Mutating a nanobody against a bacterial DUF971 protein

The starting design is a nanobody modelled with all three CDR loops against a bacterial DUF971 domain-containing protein. The structures and outcomes described here are computed predictions, and none has been checked by measurement.

Target sequence: MTLGKSKTPVIKSLHEVGSYAVGVQWSDGHDSIYPLENLRRFCPCDSCRGNVQGELPQASKRLRQFSRLGAQGVFLGWGDGHETLYTTHQLRELCRCAYCVTEPERPITGG

Starting nanobody: QWQLVESGGGLVQAGGSLRLSCTASGFTGHIIVTGWYRQTAGNEREWVAFITKRGNTRYADSVKGRFTISRDNAKNTVYLQMNSLKPEDTAVYYCAAYLIPPGSLTDYAELYWGQGTPVTVSS

The two are predicted to dock like this:
């Protein structure tokens, strides 16, 4: 028995968009674009708590590495050594594509 | 030959504490994150916590404030400290790691599982 059931959209591809964003193609046909600064500021780790404030050095917003974690999430390594993990659910909640903006806005994303 | 080995499970009274360990051995692949899942009979495995190699952590809401994940990179070991245990925490706990196999050129990390360690919390 493996994880990753068809009930939750999965990430089909993950790619850089220019030098400023990450693009995600989802199994249900959504395409999401996430500015790198937003992905860093909304990092859900215990230190960041989804609310990074103040000036960020450029290295803190530069992506050095990204990987899909099977069908369940994404790993992002930043230029300053910080690391971010997003679940597919968390990434979907950050999405502001036309399909997603018809849903009620959730307070945790500040969006 | 490559394996994740859990230890530390057992029987504990409600309110008590238990520390699980997970050691990766025999493998030289690139581990991205290591963590814990748990499973009760008849249910899907539930995510509990993850930690990266640099120590960044994430927790399921059901365990925040009670469980702490940590790592000792020199020993290739990840720990789950479980405090304030409740009967609802009774499950088989599985170590899991997302890793990229040696020689792979992809950014896709596959999930690998340990054998599981049972935890029973009695009231």

Numbering is sequential along each chain, not by antibody convention. In CDR1, I32 and V33 cover a hydrophobic patch formed by target L69, F75 and L85. In CDR2, T52, R54 and N56 gather around target E83, while CDR3 pairs its backbone with that of target R68 and G70. Every mutation is in the nanobody, and each mutant is compared with the working design, the best so far.

1. T52 hydrogen-bonds to target E83, Y59 grazes target D46, and A109 makes backbone hydrogen bonds with target R68 and G70. Evaluate T52→K/Y59→N/A109→R: better binder, worse binder, or equivalent? Result: a far worse predicted binder. No reliable pose emerges, so there are no new contacts to inspect. The long side chains may crowd the interface, but we cannot single out one mutation.

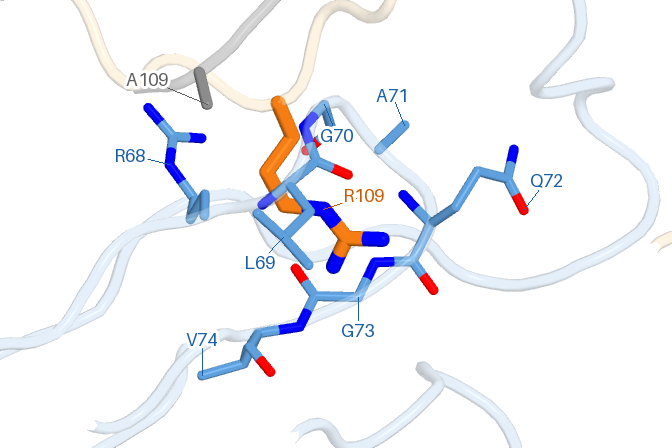
A109→R laid onto the earlier pose, with the old side chain gray, the new one orange, and target residues including R68 and G70 blue. In every panel, a dashed line is a polar contact in that particular model; the text counts only contacts that most of the models share.

2. A109, in CDR3, holds the target through its backbone. Is A109→I alone likely to harm binding? Result: no, it is predicted to be neutral, and we keep the starting design. Isoleucine leans on target L69 and the pose shifts. Nanobody F50 also reaches that leucine, while D107 and Y108 lose contacts with target R68. The gains and losses seem to cancel.

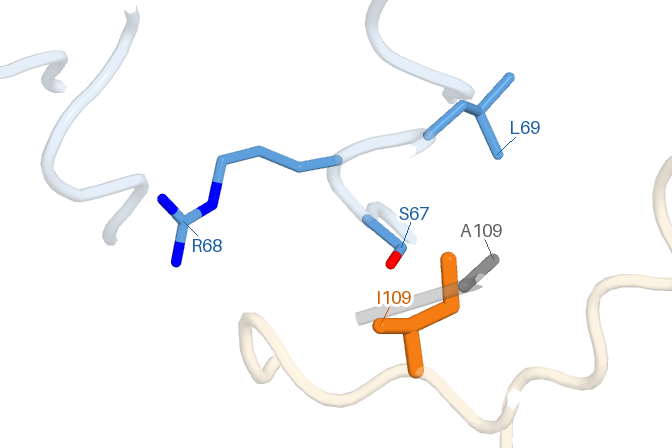
A109→I beside target S67, R68 and L69.

3. T52 sits against target E83 and L85, and A109 lies along target R68 and G70. Does T52→Y/A109→V improve recognition of the target? Result: no, predicted recognition worsens sharply. The nanobody finds no convincing placement. Since position 109 accepts isoleucine, the smaller valine is the weaker suspect, and the tyrosine ring probably lacks room at 52.

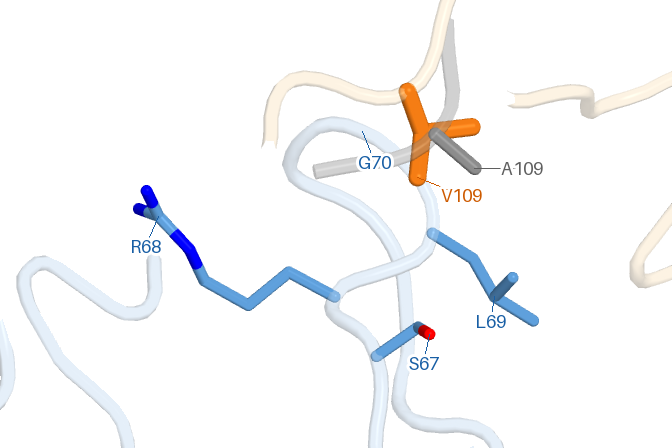
A109→V laid onto the earlier pose, near target S67 through G70.

4. V33, in CDR1, rests on target L85, and A109 still has its backbone bonds. Is V33→I/A109→E better, worse, or equivalent? Result: equivalent in the prediction, so neither mutation is kept. In a shifted pose, I33 meets target L69 and F75, while E109 only skims the surface. New packing from nanobody W47 and F50 onto target Q72 may offset the lost bonds.

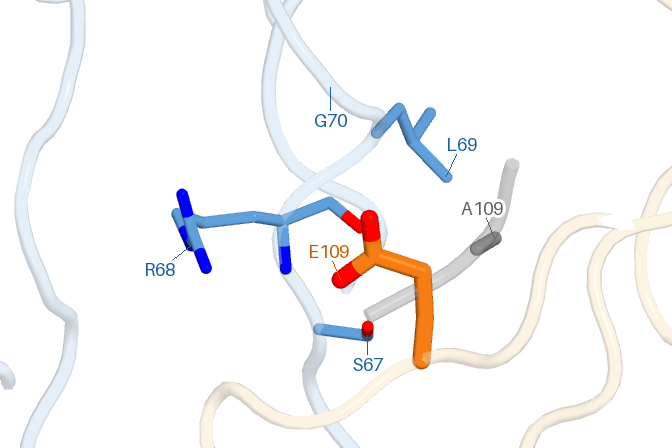
A109→E with target S67, R68, L69 and G70.

5. I32 covers target L69 and F75, N56 hydrogen-bonds to the backbone of target E83, and L111 has no lasting contact. Is I32→T/N56→F/L111→F likely to be harmful? Result: no, its computed effect is neutral, and the working design stands. The pose moves, with T32 still on target F75, F56 against target C45, and F111 unengaged. The asparagine's hydrogen bond appears replaceable.

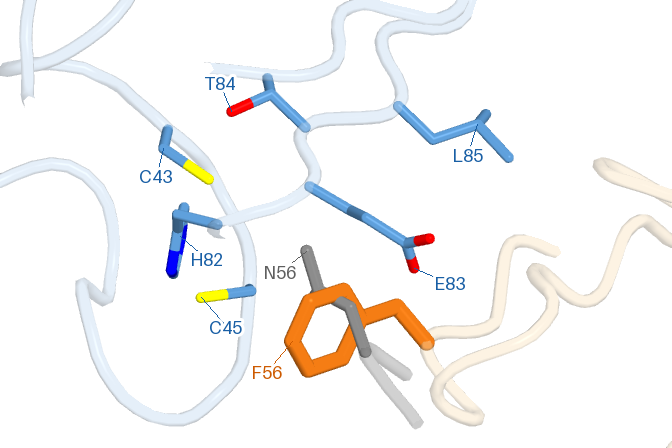
N56→F near target C45, E83 and L85.

6. V33 supplies a hydrophobic contact with target L85, and A109 pairs with the target backbone. Does V33→S/A109→R confer improved recognition? Result: no, modelled recognition is much poorer, with no dependable pose. Serine may be too small and polar for the patch, or arginine may fit badly. Both mutants carrying R109 fare poorly, but neither tests it alone.

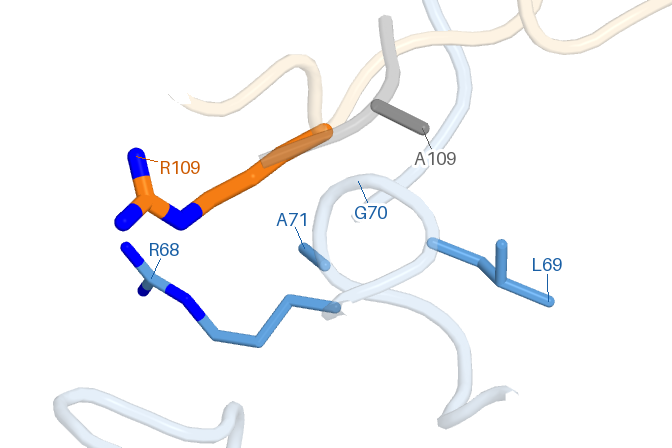
A109→R superimposed on the earlier pose, beside target R68 through A71.

7. In CDR2, N56 bonds to the backbone of target E83, while R58 lies against target P44 and C45 and bonds to the backbone of L85. Evaluate N56→A/R58→Q: better, worse, or equivalent? Result: a better predicted binder, which becomes the working design. A56 hardly reaches target E83, but Q58 preserves the arginine's contacts and adds a hydrogen bond to target Q90. Nanobody T57 also pairs its backbone with target D46. Glutamine's amide, both donor and acceptor, plausibly suits this spot, though either mutation could be responsible.

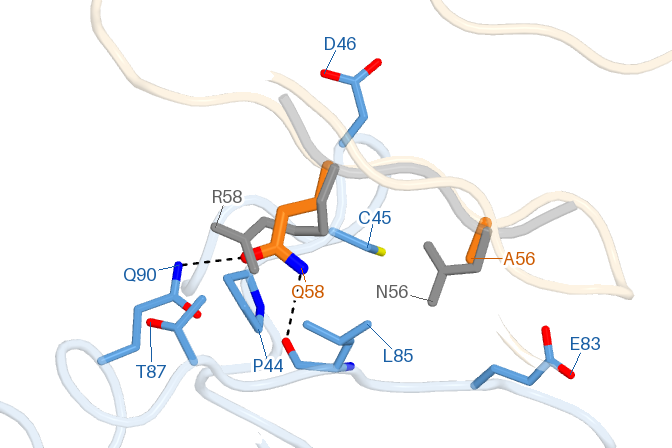
R58→Q and N56→A with target P44, C45, E83, L85 and Q90.

8. T52 now touches target F75 and hydrogen-bonds to target E83. Is T52→S, which removes a methyl group, likely to harm binding? Result: no, a large benefit is predicted, and we carry it forward. Serine keeps the bond as the nanobody settles into a new pose. Framework Y37 and W47 engage target Q72, and nanobody F50 moves from target L85 to L69. The likely lesson is that the hydroxyl is useful, while the methyl hinders this seating.

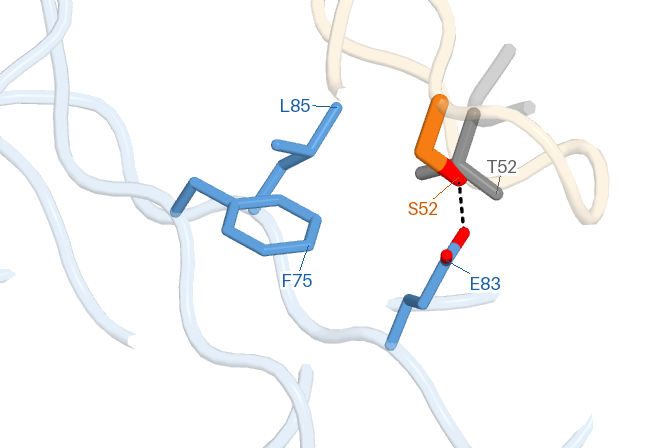
T52→S among target F75, E83 and L85.

9. A56 now rests on target L85. Q58 contacts target L85 and T87, with hydrogen bonds to that leucine's backbone and to target Q90. Does A56→N/Q58→E improve recognition? Result: no, predicted recognition falls steeply. N56 regains its bond to the backbone of target E83, but E58 loses the one to target L85. Charged glutamate cannot donate to a backbone carbonyl as glutamine and arginine can, which may explain part of the drop.

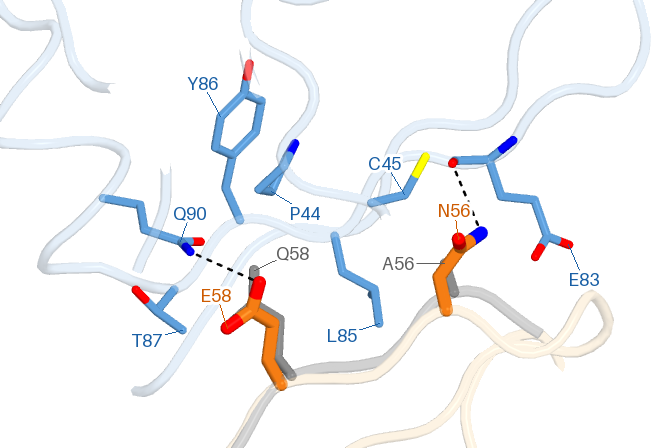
Q58→E and A56→N with target E83, L85, T87 and Q90.

10. H30 has no persistent partner, L105 lies on target Q65 and F66, and D107 engages target L14 and forms a salt bridge with target R68. Is H30→I/L105→R/D107→G better, worse, or equivalent? Result: predicted to be equivalent, so it is set aside. Neither I30 nor R105 holds a contact. G107 pairs its backbone with target F66, which nanobody T106 also touches, perhaps compensating for the salt bridge.

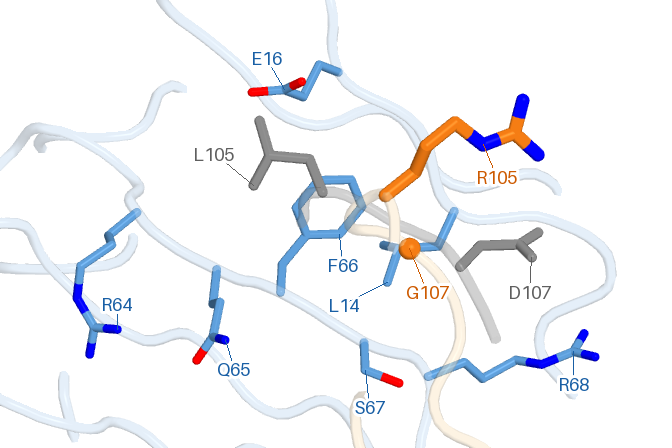
D107→G and L105→R near target L14, Q65, F66 and R68.

11. F50 presses on target L69 and Q72, while S52 and the backbone of K53 hydrogen-bond to target E83. Is F50→M/S52→Q/K53→T likely to be harmful? Result: yes, severe harm is predicted, and no credible pose remains. Glutamine at 52 fits the suspicion of crowding raised by lysine and tyrosine, although the neighbouring mutations could matter too.

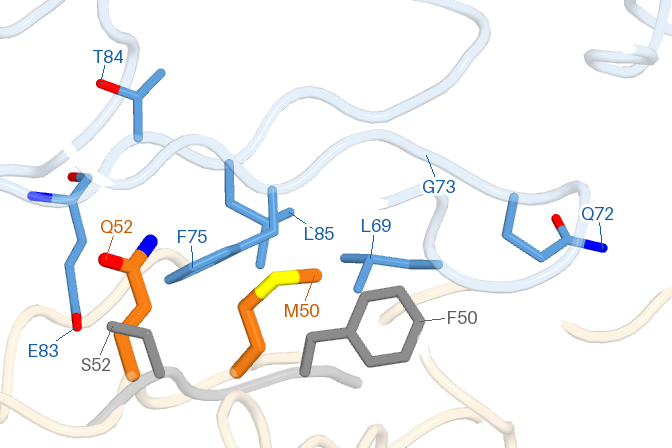
S52→Q and F50→M with target L69, Q72, F75 and E83.

12. I32 touches target F75, the backbone of K53 bonds to target E83, and L105 lies over target Q65 and F66. Does I32→S/K53→R/L105→R confer improved recognition? Result: yes, computed recognition improves, and all three mutations enter the working design. S32 and R53 retain the old contacts, while R105 forms a salt bridge with target E16. Nanobody Y98 gains a bond to target G70, and I100 reaches target Q65 and F75. The salt bridge may help, but R105 does not form it in mutant 10, so the credit belongs to the combination.

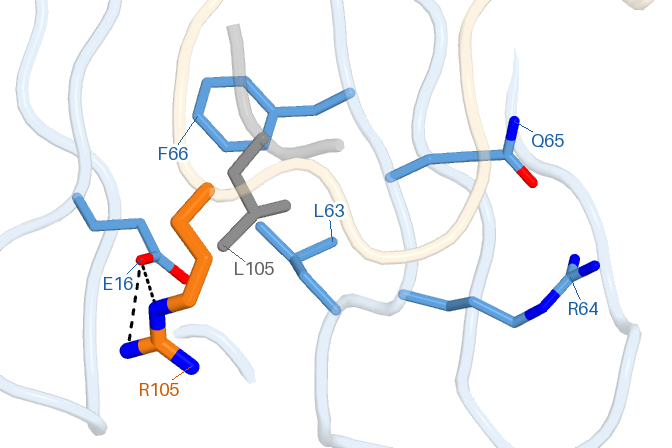
L105→R with target E16, Q65 and F66.

13. Q58 still bonds to target Q90 and the backbone of target L85. Evaluate Q58→E on its own: better, worse, or equivalent? Result: a worse predicted binder. Glutamate retains the packing and the Q90 bond but again loses the backbone bond. Because the side chains are so alike in shape, the missing donor or the added charge is the likely cause.

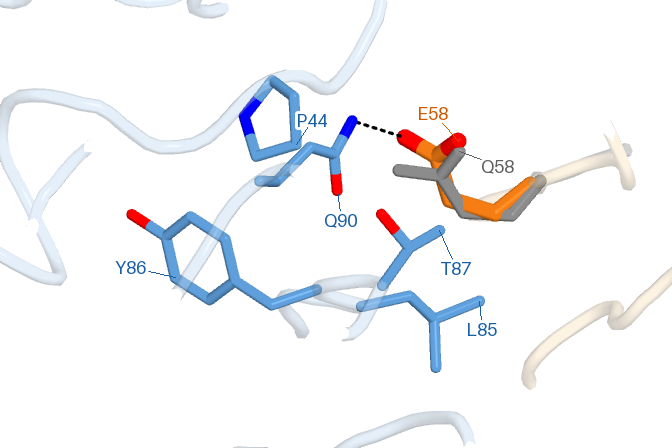
Q58→E beside target L85, T87 and Q90.

14. In CDR3, Y98 lies against target L69 and hydrogen-bonds to the backbone of target G70, while A109 now only brushes target S67. Is Y98→I/A109→Q likely to harm binding? Result: yes, the expected loss is large. I98 touches target S67 and L69 but has no hydroxyl for G70, and Q109 contributes little contact. The pose shifts, costing CDR2 contacts with target Q72, E83 and L85. The tyrosine may steady the whole arrangement, though it is not tested alone.

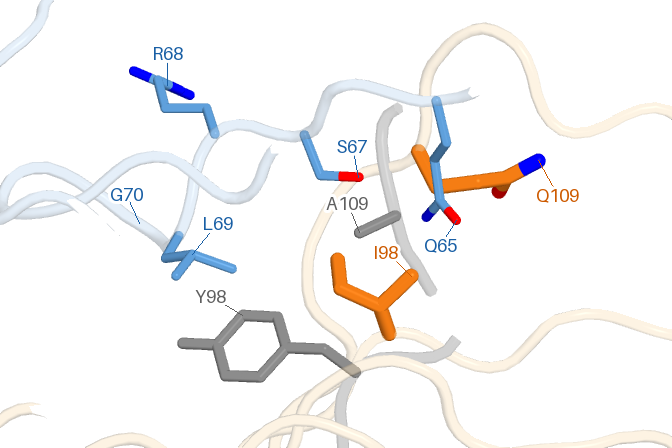
Y98→I and A109→Q near target S67, R68, L69 and G70.

15. P102, in CDR3, makes only glancing contact with target R64 and Q65. Does P102→A improve recognition? Result: no, predicted recognition is essentially unaffected, and proline stays. Alanine settles against target R64 with no other contacts gained or lost, suggesting that the loop does not depend on a rigid ring here.

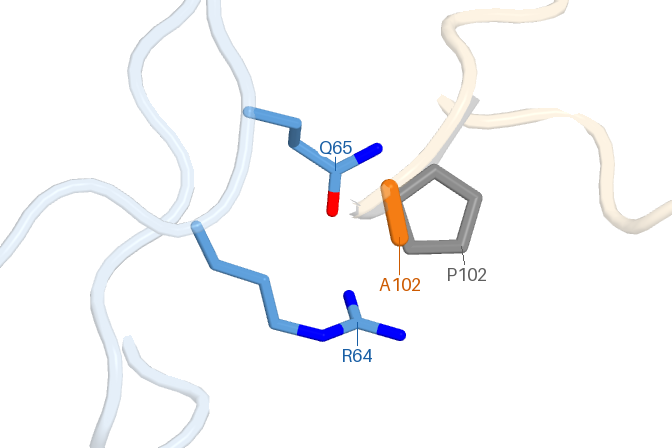
P102→A beside target R64 and Q65.

16. F50 sits on target L69 and Q72, R53 bonds through its backbone to target E83, and P101 grazes target Q65. Is F50→R/R53→M/P101→S better, worse, or equivalent? Result: far worse in the model. R50 lies on target L69 and L85, and framework Y37 and W47 both release target Q72. M53 loses the E83 bond, while S101 gains a backbone bond to target Q65. Placing a charge between leucines is a plausible cost, though we cannot separate the mutations.

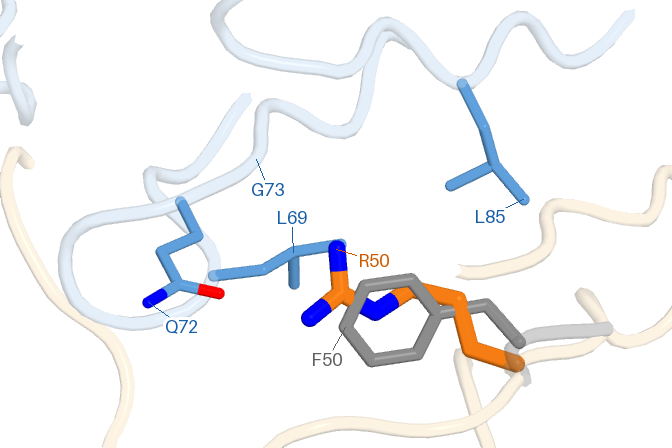
F50→R among target L69, Q72 and L85.

17. R105 forms a salt bridge with target E16. Is R105→H likely to be harmful? Result: no, it is predicted to be neutral, and arginine stays. Histidine rests against the same glutamate and hydrogen-bonds to it. Since histidine is usually uncharged, a polar partner may be enough here.

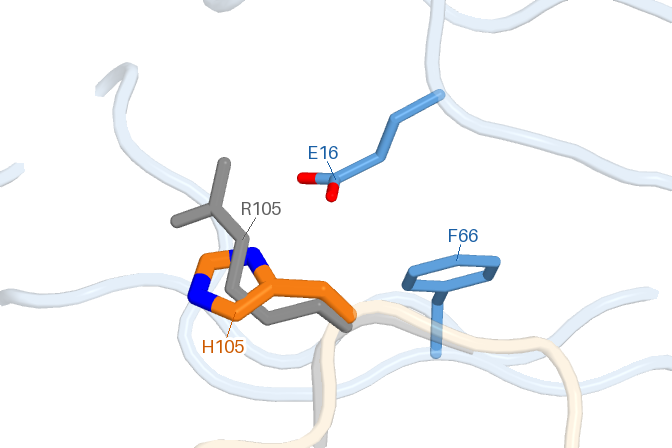
R105→H with target E16 and F66.

The best design overall is mutant 12, which carries I32→S/T52→S/K53→R/N56→A/R58→Q/L105→R. It is predicted to bind far better than the start, with a confidently modelled interface.

Final nanobody: QWQLVESGGGLVQAGGSLRLSCTASGFTGHISVTGWYRQTAGNEREWVAFISRRGATQYADSVKGRFTISRDNAKNTVYLQMNSLKPEDTAVYYCAAYLIPPGSRTDYAELYWGQGTPVTVSS

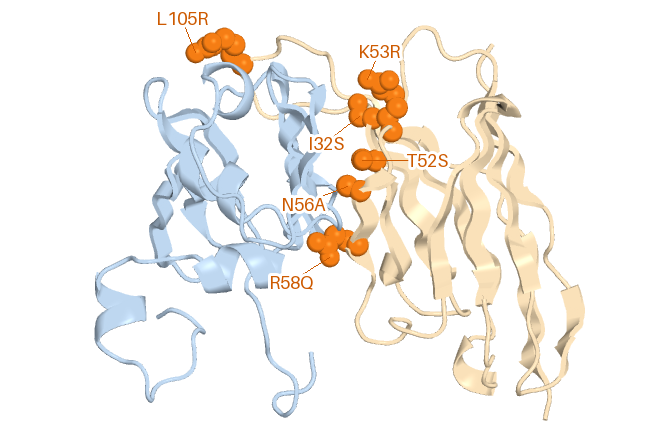
The final complex, with the target pale blue, the nanobody pale orange, and side chains that differ from the start as orange spheres.

What, then, does this target want from a binder? The predictions favor hydrophobic and aromatic cover for target L69 and F75, supplied by nanobody V33, F50, Y98 and I100, with framework Y37 and W47 holding target Q72. In CDR2 they favor a small hydroxyl side chain at 52 facing target E83, supported by the backbones of 53 and 54. At 58 they favor glutamine, which links target Q90 and the L85 backbone, accompanied by alanine at 56. In CDR3, arginine or histidine at 105 can partner target E16, while the contacts of D107 around target R68 appear replaceable.

The clearest thing to avoid is glutamate at nanobody position 58. The predictions also count against bulky residues at 52, replacing the aromatics at 50 and 98, serine at 33 and arginine at 109, although those warnings come only from combined mutations.